The target is a DUF6314 domain-containing protein from Nocardioidaceae.

Target sequence: MGTEPLPTDLLGTWTLTRVVDDHLTGERRDVVGVTTLAVESPDRVRWSEEGTMTWAGRSVPVSRTLYVERAGETWEVTFSDGRPFHPWSVGHRVGHPCGADHYDGLIEVGPEGWSVEWRATGPEKDYVMTTVHSDRRAARRSSD

Starting binder: MIIPEGPREWMERLYEAAREFRRTGDPRGLREALVEVMGAFGYDREEVRRAAERLSREDLRRLAQFLLQAKPWADPASLVRAAYEILLALAR

Backbone model:
């Protein structure tokens, strides 16, 4: 039961900010850009991200496309090639042990936007990645 | 050009080379893997080779760290694209 928003409740264009705090290196990566959630079909939401990453004094263009796909009563985040990534499960901590690595994720939605936190630990990684989506603009309300 | 039928296998080769570089400090395997894998995804091999040779060991460690950390966040083609952009930015 709950207050789990669906991906269709978050449609629109959002300001994207992301920070990766890398505890192994002490370095920080910052991304500023745009996230767009748009319906492709009743069972499929396209999740596009575009931005610029700042790292070690350099600026790097970055982008990715994910999908959130409905399967029965659940939604699953998938990569652009169709492989599953993780469930869409707002407010519920998800854990993923993978070999010697552990991934701990949380999607939260609030009145001003939504966020995703991932904590990753393992022999070759120790970081926290925090992404905030804010300043929503609803493109479909635009008058043409 | 991207070759879709081998993207996971090519990406795994790149991860393994990054891991080996972290373990041994020897940059040769990772520099070679960058050329081979990015070439398989359609990037200019000579451009990649020159950029990889220009990278300091410290910047090569940054690129390796990115590869090892980014595996669960995007598909292989997107990860290779990001790695390519980072390589060029670090190599100036």
């Amino acid at each position: 039961m709950g207050t789990e928003p669906l991906p269709t409740d978050l449609l629109g264009t959002w300001t994207l900010t992301r920070v990766v705090d890398d505890h192994l290196t002490g370095e920080r990566r910052d991304v500023v850009g745009v996230t767009t959630l748009a319906v492709e079909s009743p069972d499929r939401v396209r999740w596009s991200e575009e931005g610029t990453m700042t790292w070690a004094g350099r600026s790097v263009p970055v982008s990715r496309t994910l999908y959130v796909e409905r399967a029965g009563e659940t939604w699953e985040v998938t990569f652009s090639d169709g492989r599953p990534f993780h469930p869409w499960s707002v407010g519920h901590r998800v854990g993923h042990p993978c070999g010697a690595d552990h991934y701990d994720g949380l999607i939260e939605v609030g009145p001003e936007g939504w966020s995703v936190e991932w904590r990753a630990t393992g022999p070759e990684k120790d970081y926290v990645m925090t992404t905030v989506h804010s300043d929503r603009r609803a493109a479909r309300r635009s008058s043409d | 050009m991207i070759i879709p039928e081998g993207p996971r296998e090519w990406m795994e080769r790149l991860y393994e080379a990054a891991r080996e570089f972290r373990r041994t400090g020897d940059p040769r395997g990772l520099r070679e893997a960058l050329v081979e894998v990015m070439g398989a995804f359609g990037y200019d091999r000579e451009e990649v080779r020159r950029a990889a040779e220009r990278l300091s060991r410290e910047d090569l460690r940054r690129l390796a760290q990115f590869l090892l950390q980014a595996k669960p966040w995007a598909d292989p083609a997107s990860l290779v694209r990001a790695a390519y952009e980072i390589l060029l930015a670090l190599a100036r």

All structures and outcomes here are computed predictions, untested by experiment.

Q: The starting binder is the first template, the best design so far, from which each mutant is made and against which it is judged. What does Ile86Asp in its helix 5 do?

A: Computed binding goes down, so the template stays. Ile86 rests against the target's Met53, Trp55 and Val60; aspartate keeps only Trp55, and the binder shifts. A short, charged side chain probably suits this hydrophobic patch poorly.

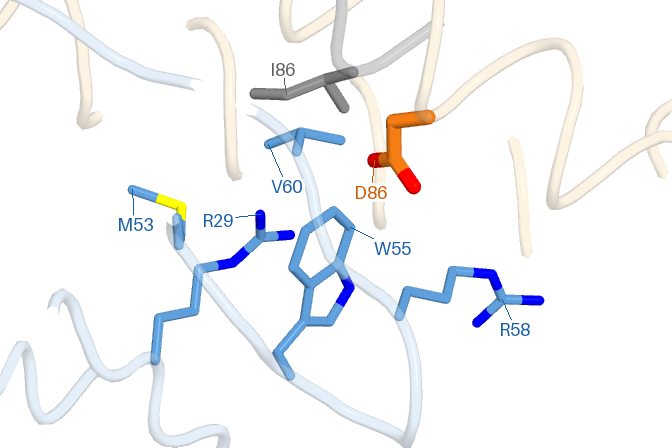
Ile86Asp, with the old side chain in gray, the new one in orange and target residues, including Met53, Trp55 and Val60, in blue. These views use one predicted model apiece and draw its polar contacts as dashes; only those that persist from model to model count as bonds in the text.

Q: How does Leu63Asp + Gln65Ile + Ala89Glu + Leu90Pro, in helices 4 and 5, fare?

A: The modelled interaction gets much weaker. Asp63 gains a salt bridge to target Arg58, but Pro90 no longer touches that arginine, and Ile65 loses glutamine's contact with target Thr25 and hydrogen bond to the Glu124 backbone. The binder moves. Proline may also distort helix 5, though no single substitution can be blamed.

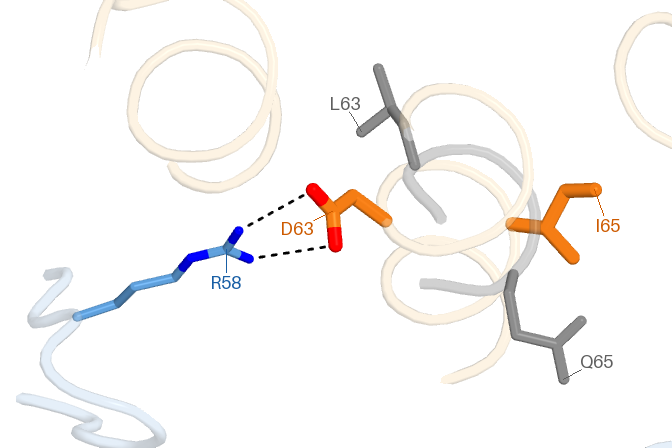
Gln65Ile and Leu63Asp with target Arg58, the old binder overlaid on the new pose.

Q: What follows from Arg8Lys + Asp59Pro + Ala74Gln + Arg92Ala, spread over helix 1, helix 4 and loops?

A: This set is predicted to impair binding. Lys8, like arginine, sits beside the target's positive Arg83, Gln74 reaches target Val62, and position 92 makes no lasting contact. Pro59 gives up a salt bridge to target Arg58, which may contribute as the binder repositions.

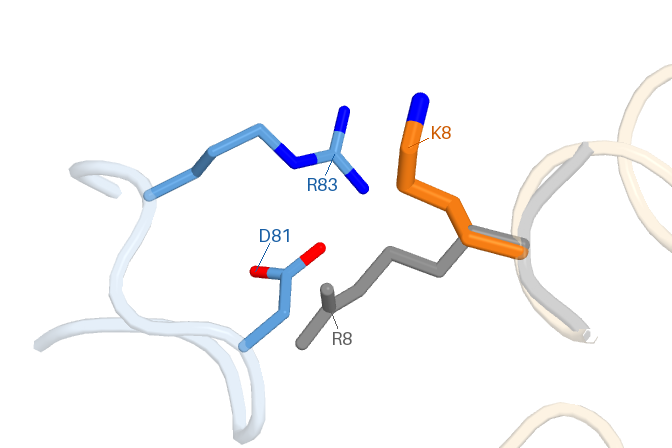
Arg8Lys near target Asp81 and Arg83, with the old binder superimposed on the new pose.

Q: What is the effect of Ala70Gly in helix 4?

A: Computed binding goes up, and this mutant becomes the template. Neither residue has a steady contact with the target. Nearby, binder Lys71 gains contact with target Cys98, while Leu68 leaves target Glu124. Glycine may let the backbone adjust, but the contacts offer no direct explanation.

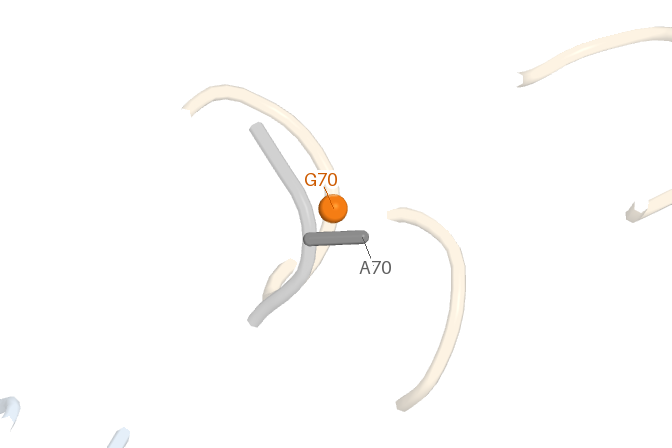
Ala70Gly, with no target residue near enough to draw.

Q: With Gly70 in place, what does Arg62His + Glu85Lys in helices 4 and 5 do?

A: It weakens the modelled interaction and is dropped. Arg62 lies against target Glu27, Trp55 and Ala56, forming a salt bridge with Glu27. Histidine keeps Trp55 but offers Glu27 only a hydrogen bond. Position 85 touches target Pro61 either way, so the lost charge pair is a plausible, unproven cause.

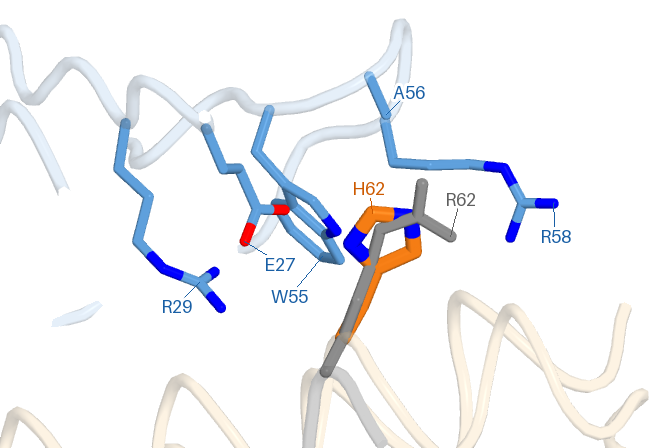
Arg62His beside target Glu27, Trp55 and Ala56.

Q: How does the template respond to Gln69Arg in helix 4?

A: Computed binding falls sharply. Glutamine hydrogen-bonds to both Asp22 and Arg29 of the target. Arginine forms a salt bridge with Asp22 and keeps the backbone hydrogen bond to target Tyr127, but presses against Arg29, and the binder shifts. A long, positive side chain seems to fit badly here despite the new charge pair.

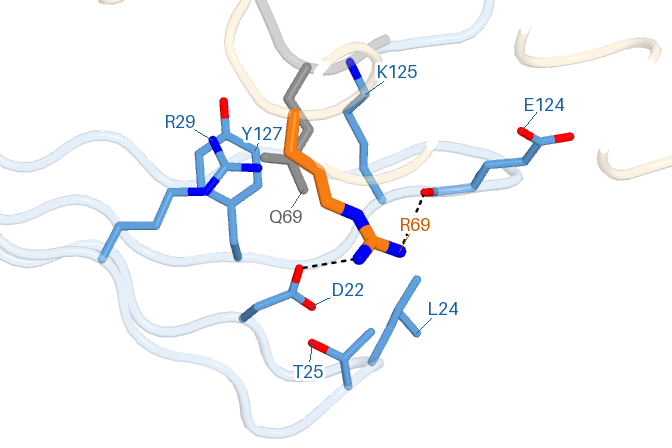
Gln69Arg among target Asp22, Arg29 and Tyr127.

Q: What happens with Arg8Glu + Phe66Leu + Ala74Pro + Glu85Val?

A: The mutant is predicted to impair binding greatly. In this template Arg8 pairs with target Asp81 and touches Arg83; glutamate does neither. Leu66, in helix 4, still reaches target Trp55 and adds Arg29, while positions 74 and 85 keep their contacts. The binder moves, and its residues 68 and 69 lose backbone hydrogen bonds to target Lys125 and Tyr127, so the damage may be widely spread.

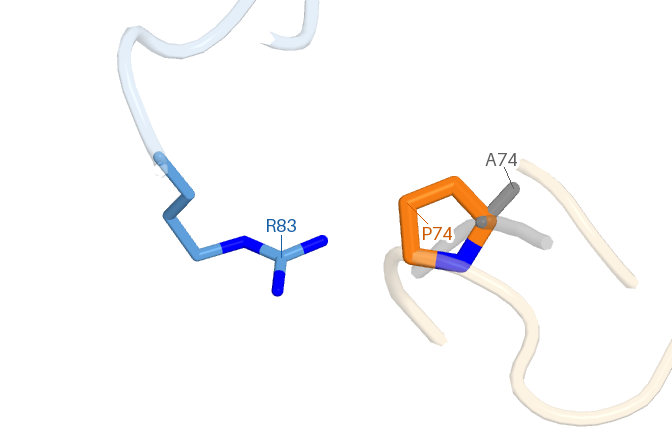
Ala74Pro beside target Arg83, the old binder laid over the new pose.

Q: What does Lys71Tyr + Pro72Leu, near the end of helix 4, do?

A: The modelled interaction gets stronger, and both substitutions join the template. Lys71 touches only target Cys98, whereas tyrosine adds Phe79, Tyr103 and His96, hydrogen-bonding to the last. Pro72 touches only target Tyr103; leucine adds Phe85, Trp118, Tyr127 and Met129, plus a backbone hydrogen bond to Arg64, as the binder resettles. The pair probably fills this largely aromatic surface more completely.

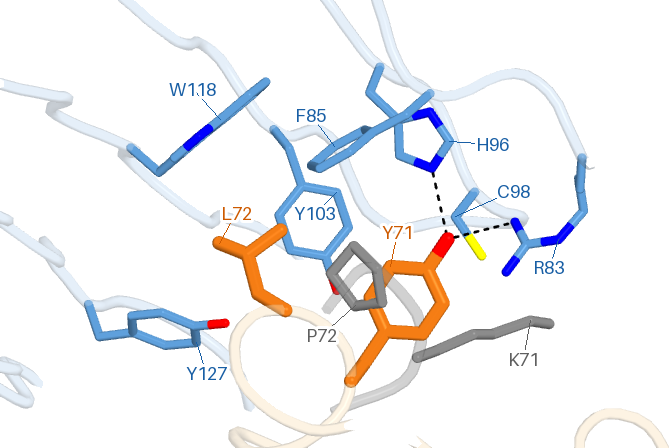
Lys71Tyr and Pro72Leu with target Phe85, His96, Cys98, Tyr103 and Trp118.

Q: Does Phe21Ala in helix 1 change anything?

A: Computed binding stays about level, and the template keeps Phe21. Neither side chain makes a lasting contact with the target, which may be why removing the ring matters so little.

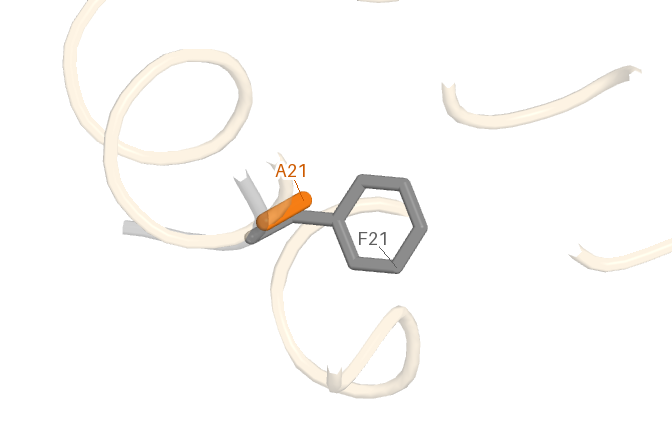
Phe21Ala, with no target residue within drawing distance.

Q: How does Arg22Ala + Arg23Lys + Gln65Phe + Ser78Ile, across helices 1, 4 and 5, compare?

A: Computed binding drops. Ala22 and Lys23 both touch target Glu124, but the salt bridge from Arg22 is gone. Phe65 lies on target Leu24 and Thr25 without glutamine's hydrogen bond to Asp22. Ile78 meets target Val62 in place of serine's hydrogen bond to the Ser63 backbone. The added packing apparently fails to repay the lost polar bonds.

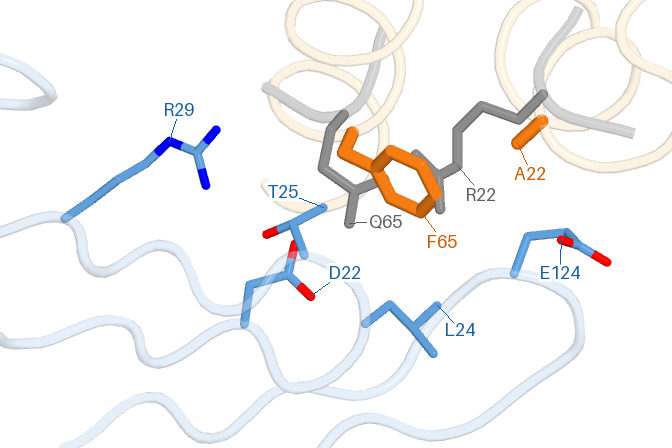
Gln65Phe and Arg22Ala with target Asp22, Leu24, Thr25 and Glu124.

Q: What about Glu5Asp, in the loop before helix 1?

A: The modelled interaction is essentially unchanged, and Glu5 is retained. The charge is conserved, and neither residue engages the target steadily. Some contacts elsewhere lapse, including the salt bridge from binder Arg19 to target Asp101, at no evident cost.

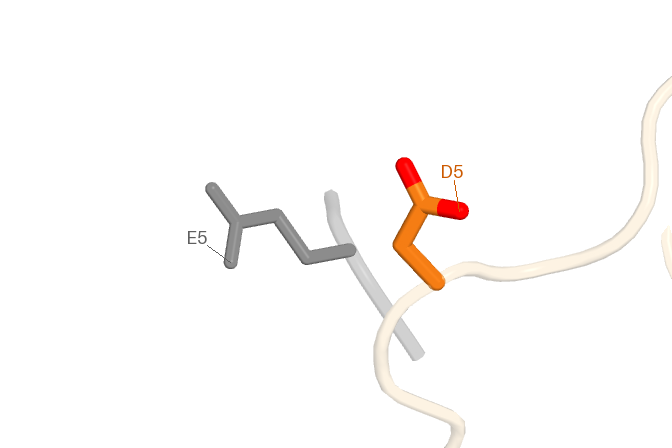
Glu5Asp, with the old binder overlaid on the new pose and no target residue close enough to show.

Q: What comes of Arg19Gln + Arg23Glu + Phe66Lys + Arg81Leu, in helices 1, 4 and 5?

A: Computed binding goes down steeply. Phe66 covers target Met53, Trp55 and Val60. Lysine keeps Trp55 and pairs with target Glu27, but brings a positive charge close to Arg29. Gln19 touches target Glu124 and loses the salt bridge to Asp101, while Glu23 and Leu81 hold no contact. Lost hydrophobic cover and altered charges could both contribute.

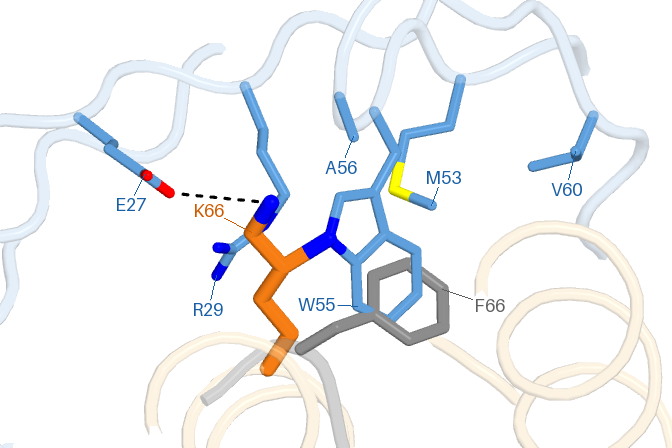
Phe66Lys near target Glu27, Arg29, Met53, Trp55 and Val60.

Q: What is the result of Arg8Tyr + Leu68Met + Gln69Ile + Trp73Val, in helices 1 and 4?

A: Together they are predicted to improve binding, and all four enter the template. Tyr8 gives up the salt bridge to target Asp81 but removes a like charge beside Arg83, lies against both and Phe79, and hydrogen-bonds to Ser80. Met68 leans on target Glu124 and Lys125 in place of a backbone hydrogen bond. Ile69 trades glutamine's hydrogen bonds for packing against target Val20, Arg29, Met53 and Tyr127. Val73 keeps target Met53 and Val62 but loses Met129. Less repulsion and a better nonpolar fit are likely reasons, though their shares cannot be separated.

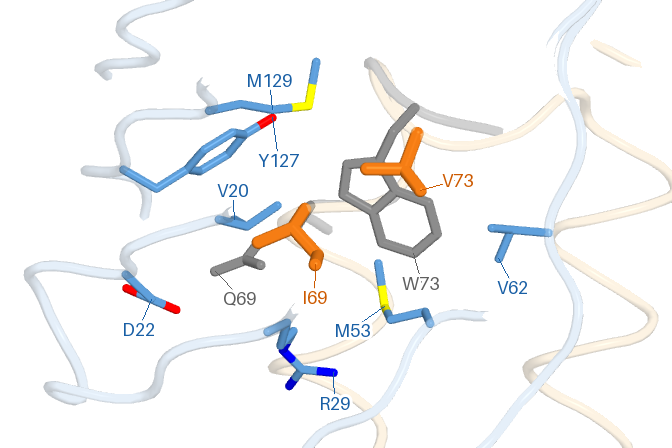
Trp73Val and Gln69Ile with target Val20, Arg29, Met53, Val62 and Tyr127.

Q: What does adding a hydroxyl through Phe66Tyr do?

A: The modelled interaction gets weaker. Phenylalanine here contacts target Arg29, Met53 and Trp55, while tyrosine keeps only Met53. The hydroxyl may be hard to accommodate, displacing the ring.

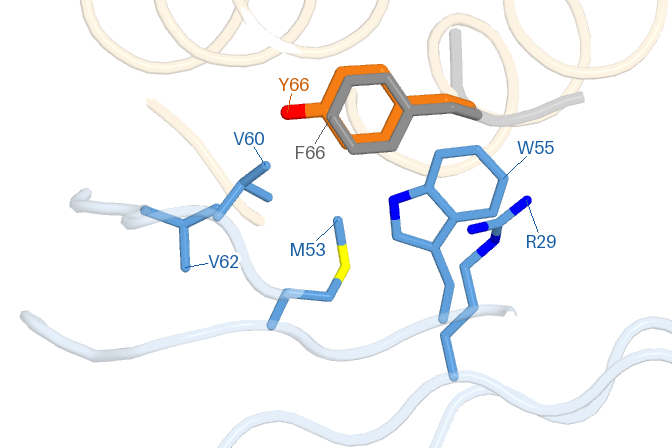
Phe66Tyr beside target Arg29, Met53 and Trp55.

Q: How does Phe66Ala + Ile69Val + Ala74Leu + Glu85Asp fare?

A: Computed binding declines. Ala66 loses target Met53 and Trp55 and only grazes Arg29, and Val69 also loses Met53. Position 74 still touches target Val62, and position 85 remains marginal. The smaller side chains at 66 and 69 probably leave the patch underfilled.

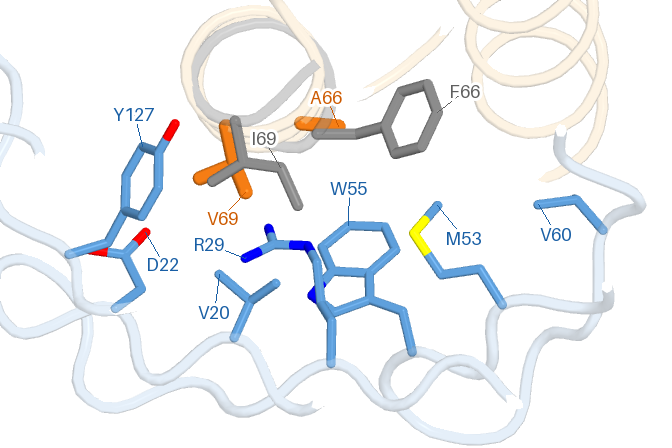
Ile69Val and Phe66Ala with target Val20, Arg29, Met53, Trp55 and Tyr127.

Q: What does Phe66Leu + Ile69Asp + Leu72Glu + Ser78Asp bring?

A: A far weaker modelled interaction results. Glu72 leaves target Phe85, Tyr103, Trp118 and Met129 for His96 and Cys98. Asp69 pairs with target Arg29 but sits near the negative Asp22. Leu66 keeps only target Trp55, and Asp78 meets target Arg64 while losing the hydrogen bond to Ser63. The binder shifts, plausibly because carboxylates are costly to bury against nonpolar surfaces.

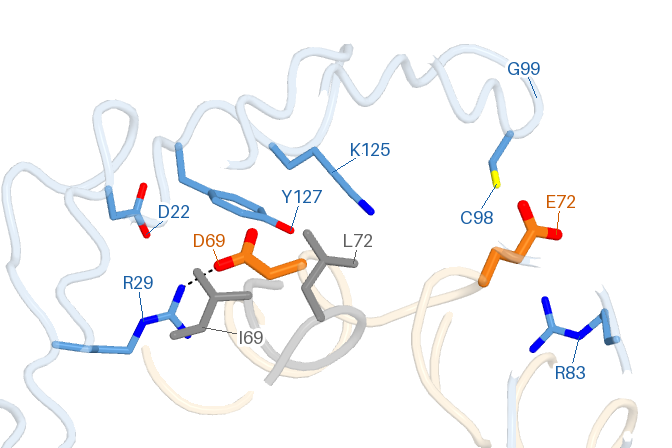
Ile69Asp and Leu72Glu with target Asp22, Arg29, Cys98 and Tyr127.

Q: What happens when Glu85Arg reverses a charge in helix 5?

A: Computed binding hardly moves, so the template keeps Glu85. Glutamate just brushes target Val60 and Pro61, and arginine settles against Pro61. This position seems too peripheral for its charge to matter much.

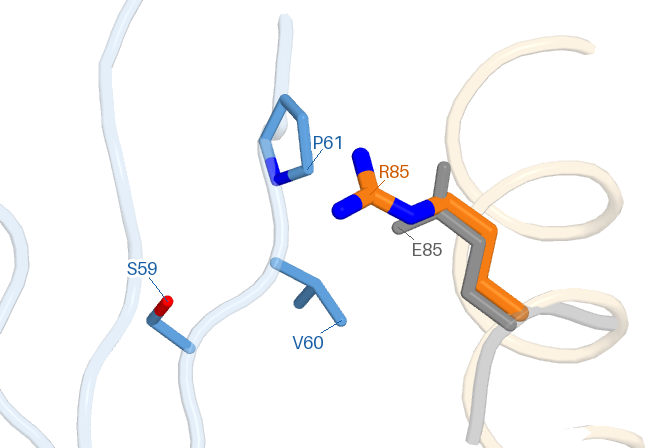
Glu85Arg near target Ser59, Val60 and Pro61.

Q: How does Arg22Tyr + Arg62His + Asp75Asn + Glu85Gln compare with the template?

A: It is predicted to impair binding. In the loop after helix 4, Asn75 preserves aspartate's contacts with target Ser63, Arg64 and Thr65, and positions 62 and 85 have little contact to lose. Tyr22 still touches target Glu124 but cannot form a salt bridge, and binder Arg19 lets go of target Pro123. A looser hold by helix 1 may explain the loss.

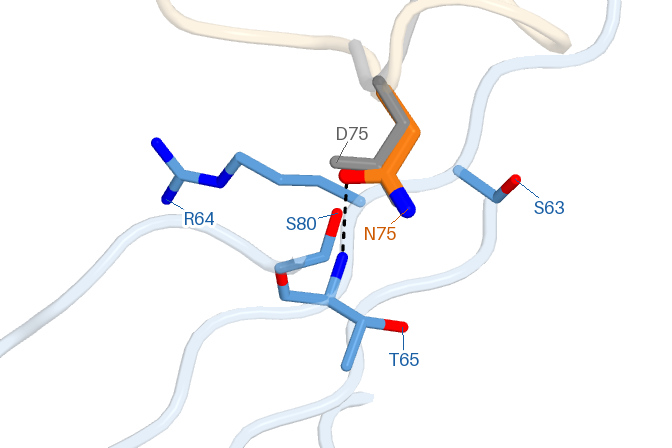
Asp75Asn beside target Ser63, Arg64 and Thr65.

The best design overall carries Arg8Tyr + Leu68Met + Gln69Ile + Ala70Gly + Lys71Tyr + Pro72Leu + Trp73Val. Its computed binding is far stronger than the starting binder's, and its interface is predicted with confidence.

Final binder: MIIPEGPYEWMERLYEAAREFRRTGDPRGLREALVEVMGAFGYDREEVRRAAERLSREDLRRLAQFLMIGYLVADPASLVRAAYEILLALAR

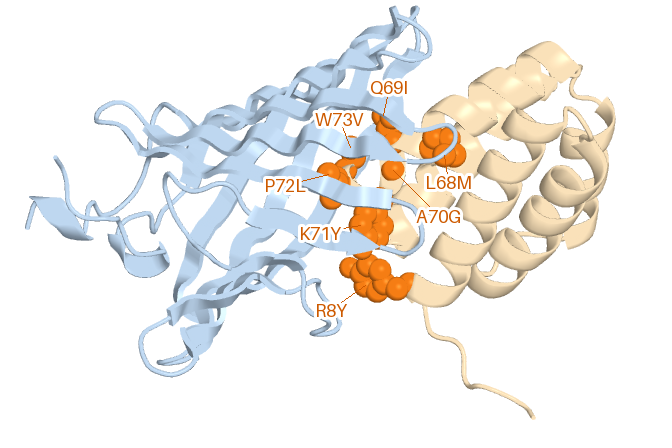
The final complex, with the target in pale blue, the binder in pale orange and side chains that differ from the start as orange spheres.

Against this target, the predictions favor a binder whose helix 4 lays mostly nonpolar side chains across the target's strands. That means phenylalanine at 66 and isoleucine at 69 around target Met53, tyrosine at 71 by target His96, and leucine at 72 against target Phe85, Tyr103 and Trp118. Glycine is favored over alanine at 70, valine appears sufficient at 73, and Ile86 in helix 5 covers target Trp55 and Val60.

Around this core, the favored design places Tyr8 by target Ser80, Arg19 and Arg22 opposite target Asp101 and Glu124, and Asp75 and Ser78 in hydrogen bonds with the target backbone around Ser63. Many of these preferences are inferred from grouped substitutions. Binder positions 5, 21 and 85 each tolerate the one substitution tried there alone.

The predictions disfavor arginine at 69, aspartate at 86 and tyrosine at 66. Less directly, they argue against charges at 66 or 72, smaller side chains at 66 and 69, new prolines within helices, and giving up the salt bridge from Arg22.